Side-chain chemistry in a minibinder for L-rhamnose mutarotase

How can a small protein grip a surface that offers little to hold? That was the problem posed by this site on bacterial L-rhamnose mutarotase, where helices displayed small alanines among longer, often charged or polar side chains. We compared variants of an 86-residue minibinder, each made from the best design so far, the incumbent, and judged against it. Every structure and outcome here came from computation, and none from a laboratory measurement.

The target sequence was: MKRVGFTLKVKPELIEEYKAHHANVWPEMLDALRRHGWHNYTLFMRDDGLLFGYVEVPESFEKALAGMATEEVNARWQAMMAPYFENLSGAYADQSMVQLEEVFHLD

The starting binder was: GEYRKLTKEEAEELEERLKKRLSEEAIIVAVPFPFEGKALVEFFIFLSERDPFSLLREVYAEDTLDDILEDVLEMVKNGGRLFFAH

In the starting model, two binder strands lay against the target's helices. The first presented Val29, Val31, Phe33 and Phe35 to the target stretch from Ala69 to Met80. On the second, Glu42 hydrogen-bonded to target Gln78, while Phe44 and Phe46 gathered around target Ala69. The binder's last residue, His86, reached among target Trp38, Tyr41 and Trp77.

The first round combined V41I and F46Q, and binding was expected to decrease relative to the starting design. Binder position 41 had no lasting contact with either side chain. Binder Phe46, however, had covered target Glu62, Leu65, Ala66 and Ala69, whereas glutamine kept none of these partners, and the binder sat differently. Losing that broad nonpolar face was the likelier cause, though the substitutions were not separated.

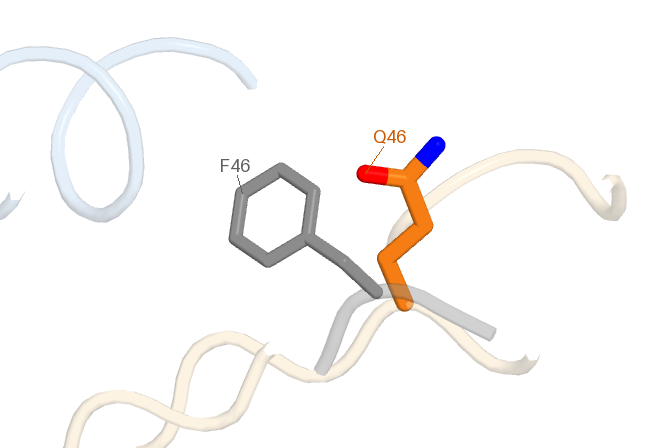
F46Q is shown with the old binder laid onto the new pose, the old side chain gray and the new orange; target residues, blue in close-ups, are too distant to appear here. Throughout, dashed lines are the polar contacts of just the one model drawn; the description keeps to bonds found in a majority of the models.

Round two tried V29N with F83W, and this variant was predicted to be a far weaker binder than the incumbent. Binder Val29 had rested on target Ala69, while Phe83, in a binder loop, had no regular partner. The variant could not be placed reliably on the target, so there were no new contacts to explain the loss.

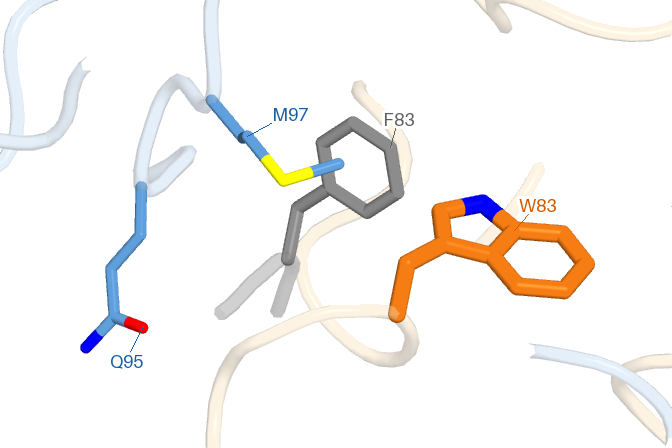
F83W is overlaid on the earlier pose, beside target Gln95 and Met97.

In round three, G79W and L82Q were computed to be strongly unfavorable for binding. Both lay in a binder loop, where Gly79 had only grazed target Tyr92 and Leu82 had made no persistent contact. No dependable arrangement emerged. Replacing a flexible glycine may have strained the loop, but the contacts did not establish a cause.

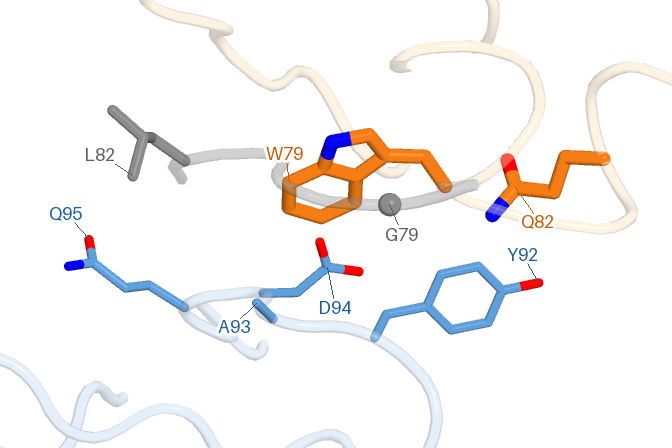
L82Q and G79W are overlaid on the earlier pose, near target Tyr92, Ala93, Asp94 and Gln95.

After F46Y and F84Y in round four, the binder showed a large loss in predicted affinity. Each substitution added a hydroxyl to a binder ring, one on the patch around target Leu65, the other in a loop brushing target Leu8 and Gln78. Burying a hydroxyl without a partner is costly, but with the new pose uncertain, neither could be singled out.

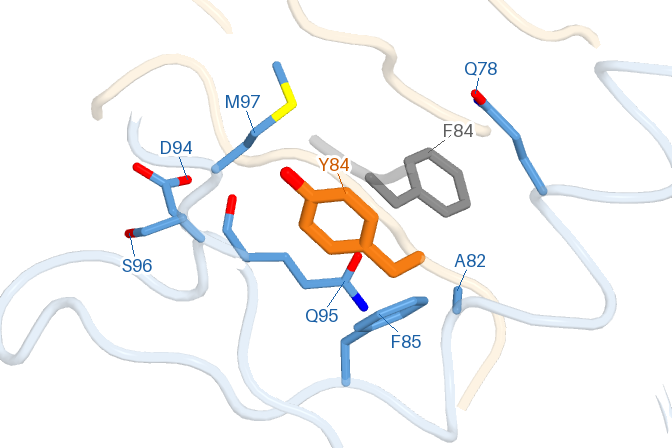
F84Y is overlaid on the earlier pose, with target residues including Gln78, Ala82, Phe85 and Ser96.

For round five, our calculations indicated that F44I with F46Q strongly disfavored complex formation. The pair removed neighboring rings from the binder's second strand, where Phe44 had touched target Ala69 and Ala75 and Phe46 had covered the adjoining patch. The variant found no convincing placement, perhaps because too much nonpolar surface went at once.

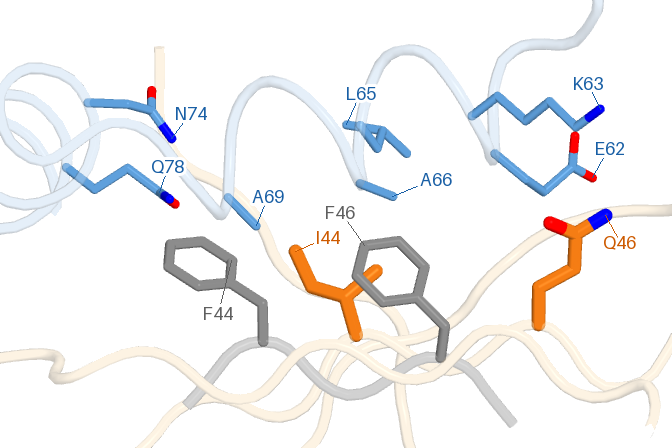
F46Q and F44I appear with target residues including Glu62, Leu65, Ala66 and Ala69.

With E42N and F83P in round six, the modelled complex seemed far more tightly bound. Binder position 42 gave up its hydrogen bond to target Gln78, and the asparagine only skimmed target Ala75. Binder Pro83 settled against target Phe85 and Ser96, where the phenylalanine had found no steady hold. As the pose shifted, binder Val29 and Val31 gained target Thr70, while binder Phe46 lost target Leu65 and Ala66.

Proline may have stiffened the loop in a useful shape, and removing a charge may have eased the strand's approach. Both substitutions were carried forward in the new incumbent, with the credit unresolved.

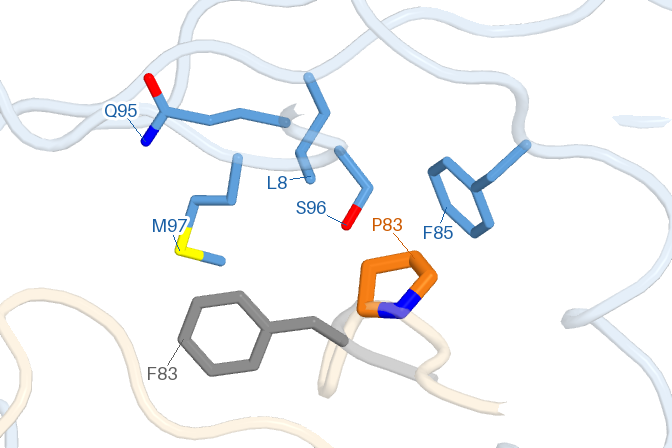
F83P appears with target Leu8, Phe85, Gln95, Ser96 and Met97.

Round seven tested F35V alone, and binding was expected to fall below that of the incumbent. On the binder's first strand, Phe35 had lain against target Ala79 and Met80, and valine maintained neither contact. Valine is nonpolar and well suited to strands, so the trouble was probably its short reach.

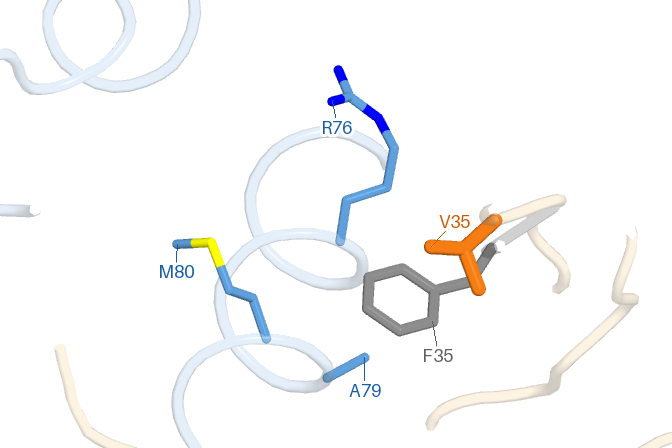
F35V appears with target Arg76, Ala79 and Met80.

The P34E and G80E variant of round eight was predicted to be a stronger binder than the incumbent. Direct contacts did not explain this: binder position 34 remained at the fringe of target Glu72 and Arg76, and binder loop position 80 still had no partner. Elsewhere, binder Ala85 traded target Leu8 for Gln78, and binder Phe84 traded target Ala69 for Asn74, suggesting an indirect adjustment. Both glutamates were kept.

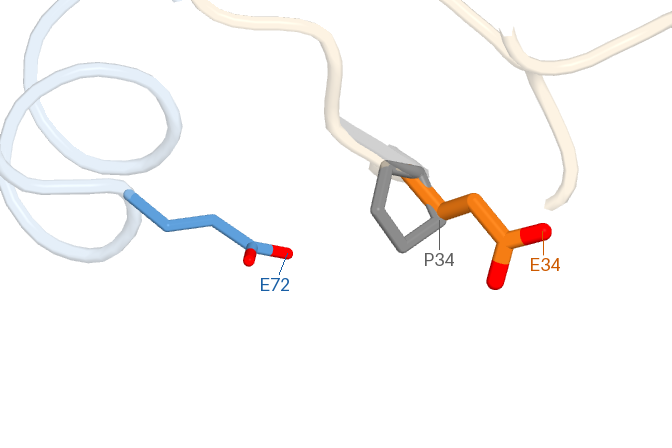
P34E appears beside target Glu72.

In round nine, F44S was computed to be favorable for binding. Binder Phe44 had by then been leaning on target Leu65, Ala66 and Ala69, and serine retained only a glancing contact with the last. Yet binder Phe46 recovered target Leu65 and Ala66, and binder Val31 gained target Ala75. The two rings had plausibly been competing for one small patch, so that removing one let the other seat better. Ser44 joined the incumbent.

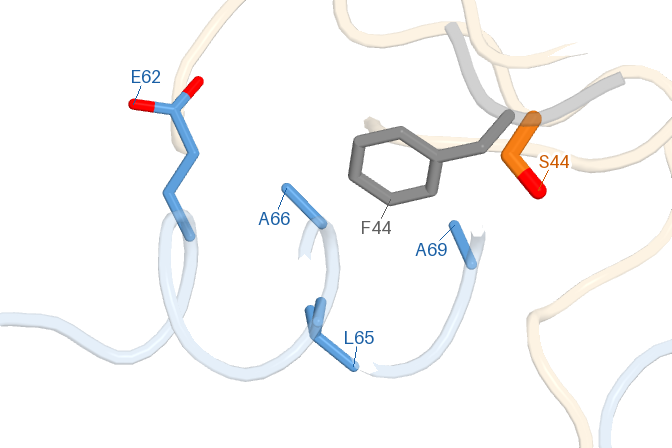
F44S appears with target Glu62, Leu65, Ala66 and Ala69.

Round ten brought F33Y and F46M, after which predicted affinity dropped steeply. Binder Phe33 had spanned target Glu72, Ala75, Arg76 and Ala79, but tyrosine retained only Ala79. Binder Met46 likewise held only Ala66 of the target patch that its predecessor had covered, and the pose moved. Both positions lost packing, so either or both could have been responsible.

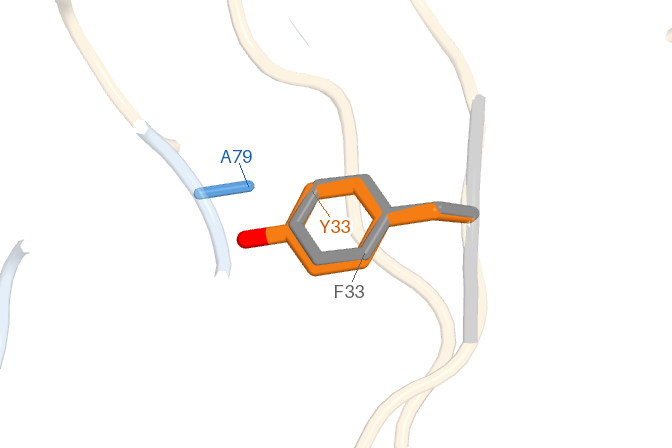
F33Y appears near target Ala79, with the old binder laid onto the new pose.

In round eleven, the calculations indicated that F46Y alone strongly disfavored the complex. Binder Tyr46 stayed against target Glu62 but lost Leu65 and Ala66. Here the entire difference was one hydroxyl. Leucine and alanine side chains offer it no hydrogen bond, and the longer, more polar side chain presumably could not lie where phenylalanine had.

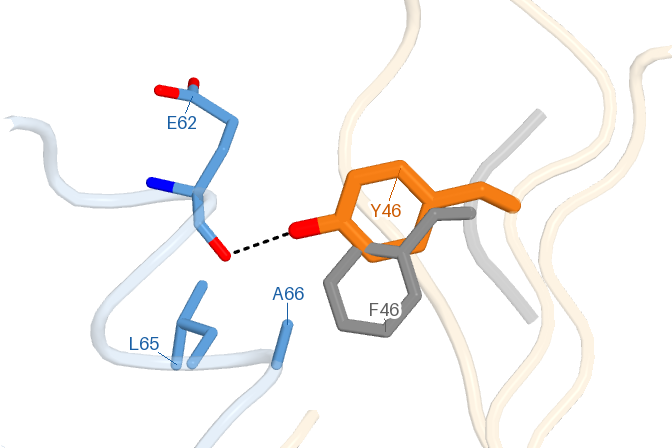
F46Y appears with target Glu62, Leu65 and Ala66.

With V31N and F84Y in round twelve, the modelled complex seemed much more loosely bound. Binder Val31 had fitted against target Thr70, Glu72 and Ala75, whereas asparagine hydrogen-bonded to the target backbone at Ala69 and Glu71. Binder Tyr84 kept target Leu65, added Gln78 and bonded to Asn74. Meanwhile, binder Ser54, Pro83 and Ala85 each lost an interaction with target Gln78. Because polar groups must shed water to pair up, the new bonds may not have repaid what was lost.

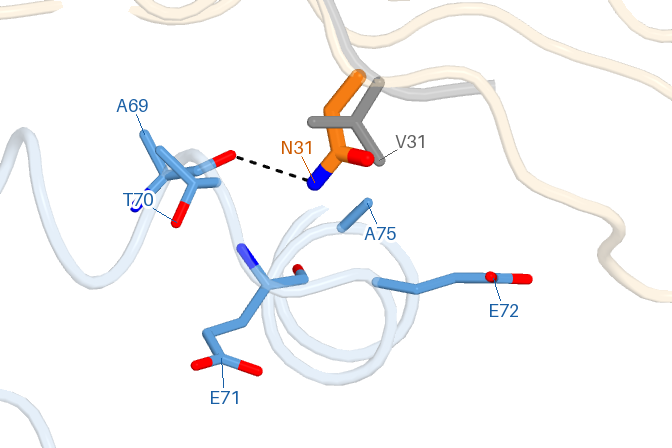
V31N appears with target Ala69, Thr70, Glu71, Glu72 and Ala75.

Once F33G was introduced in round thirteen, binding was expected to decrease sharply. Glycine left nothing to fill the space among target Glu72, Ala75, Arg76 and Ala79, and binder Phe35 also lost target Arg76. Binder Leu40 picked up target Ala79, evidently without compensating. Glycine's flexibility may also have loosened the strand.

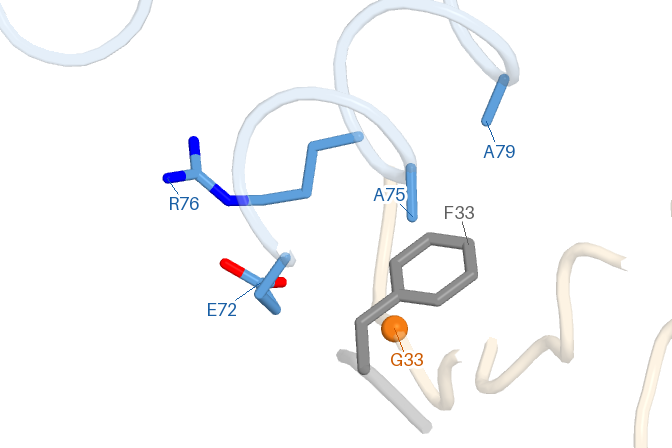
F33G appears with target Glu72, Ala75, Arg76 and Ala79.

Round fourteen's variant, K5H with F33W, was a far weaker binder by prediction. Lys5, in a binder loop, had formed a salt bridge with target Glu72, which a mostly neutral histidine would struggle to preserve. Tryptophan might also have been too bulky for the seat of binder Phe33. Without a trustworthy pose, both explanations remained conjecture.

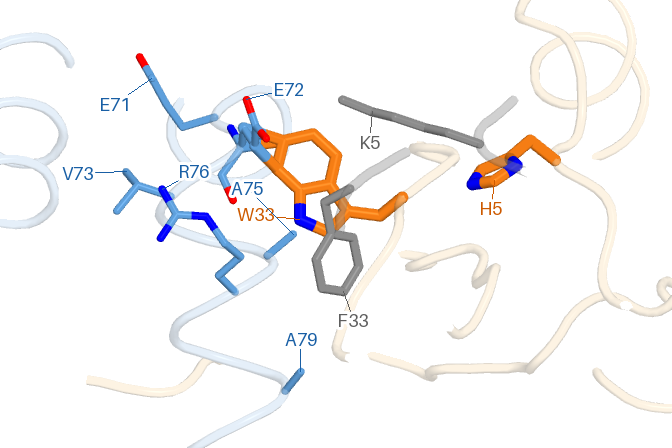
F33W and K5H appear with target residues including Glu72, Ala75, Arg76 and Ala79.

In round fifteen, V29R and S54N were computed to be unfavorable for binding. Binder Arg29 preserved valine's contacts with target Ala69 and Thr70 and added a hydrogen bond to the backbone of target Ala66. On the binder's third strand, Asn54 bonded to target Gln78, which serine had simply touched, while binder Pro83 lost its backbone bond to that residue. That exchange, or the cost of partly burying arginine, could have outweighed the gains.

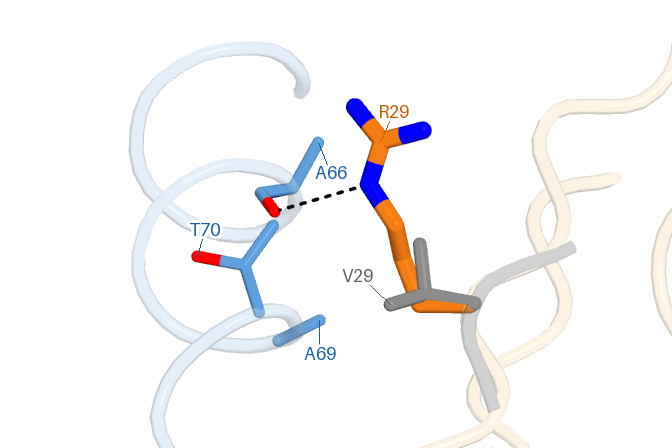
V29R appears with target Ala66, Ala69 and Thr70.

After N42D and L82I in round sixteen, the binder showed a large loss in expected affinity. Binder Ile82 touched target Ala82 just as leucine had. Binder Asp42 pressed against target Ala75, where asparagine had hovered near Ala75 and Gln78. Binder Val31 lost target Ala75, and binder Ser54 and Pro83 lost interactions with target Gln78. A penalty for negative charge at position 42 would agree with round six, although neither round isolated it.

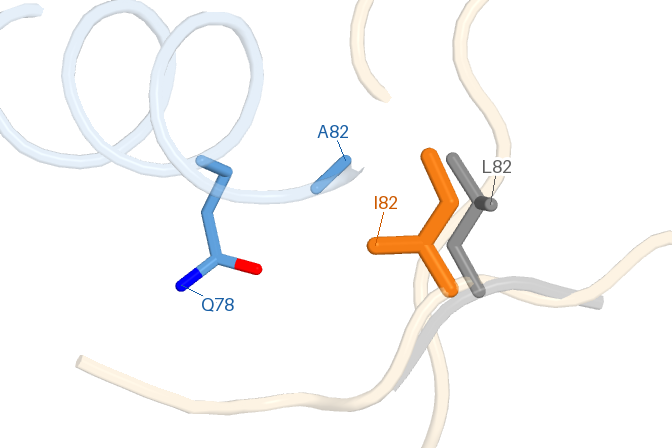
L82I appears with target Gln78 and Ala82.

For round seventeen, our calculations indicated that F46V weighed heavily against complex formation. Binder Val46 reached target Glu62 but no longer Leu65 or Ala66. Binder Ile27 made new contacts with target Glu62 and Ala66, while the salt bridge from binder Lys5 disappeared. A small branched side chain apparently could not replace the flat ring.

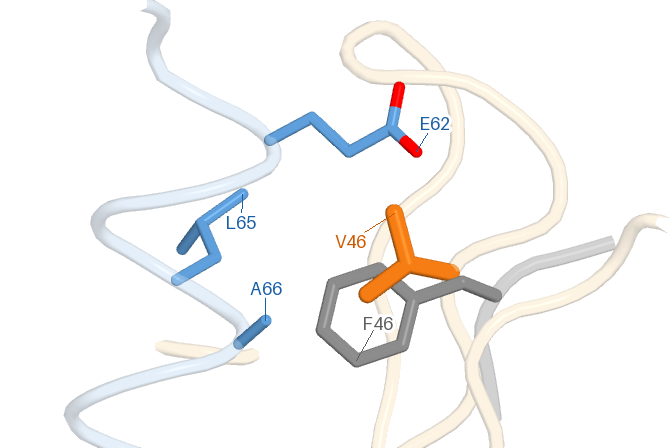
F46V appears with target Glu62, Leu65 and Ala66.

With F46Y and F84Q in round eighteen, the predicted complex seemed far looser than the incumbent's. Binder Tyr46 retained only target Leu65, while binder Gln84 gave up that same leucine and scarcely reached target Leu8 and Gln78. Since F46Y alone had already been very costly, the glutamine's share could not be judged.

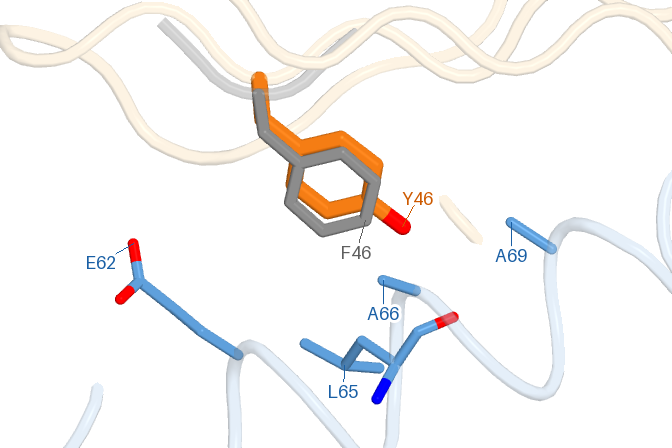
F46Y appears with target Glu62, Leu65, Ala66 and Ala69.

The best design overall was therefore the incumbent from round nine, carrying P34E, E42N, F44S, G80E and F83P. It ranked far above the start in predicted binding, and its interface was modelled with confidence.

Its sequence was: GEYRKLTKEEAEELEERLKKRLSEEAIIVAVPFEFEGKALVNFSIFLSERDPFSLLREVYAEDTLDDILEDVLEMVKNGERLPFAH

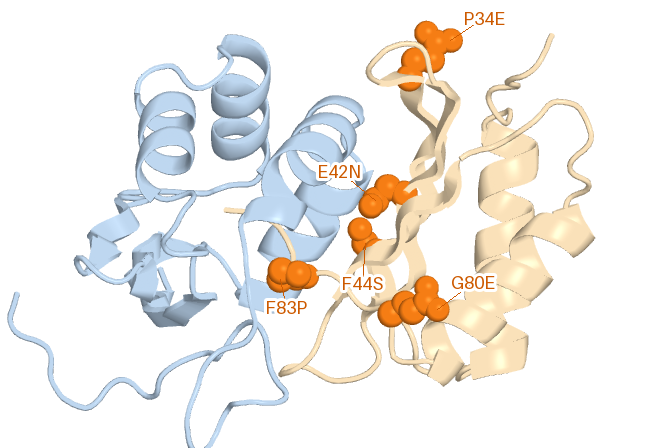
The whole final complex shows the target in pale blue and the binder in pale orange, with side chains that differ from the start as orange spheres.

What, then, did this target want? The predictions favored nonpolar strand side chains laid over its helical alanines and the carbon stems of their neighbors. Binder Phe46 covered target Glu62, Leu65 and Ala66, binder Phe33 lay among target Glu72, Ala75, Arg76 and Ala79, and binder Phe35 extended the cover to target Met80. Single substitutions supported all three rings, especially the first two. Valine appeared suitable at binder positions 29 and 31, on evidence from paired changes.

Around that core, the models favored a small residue at binder position 44 and, less certainly, a neutral one at 42 and proline at 83. The best design also had a salt bridge from binder Lys5 to target Glu72, backbone hydrogen bonds from binder Pro83 and Ala85 to target Gln78, and binder His86 nestled against target Phe6, Leu8, Trp38 and Leu43, though that histidine was never varied. The predictions argued against shrinking the three phenylalanines, adding a hydroxyl at binder position 46, crowding it with a second ring, or trading well-fitted nonpolar contacts for extra hydrogen bonds.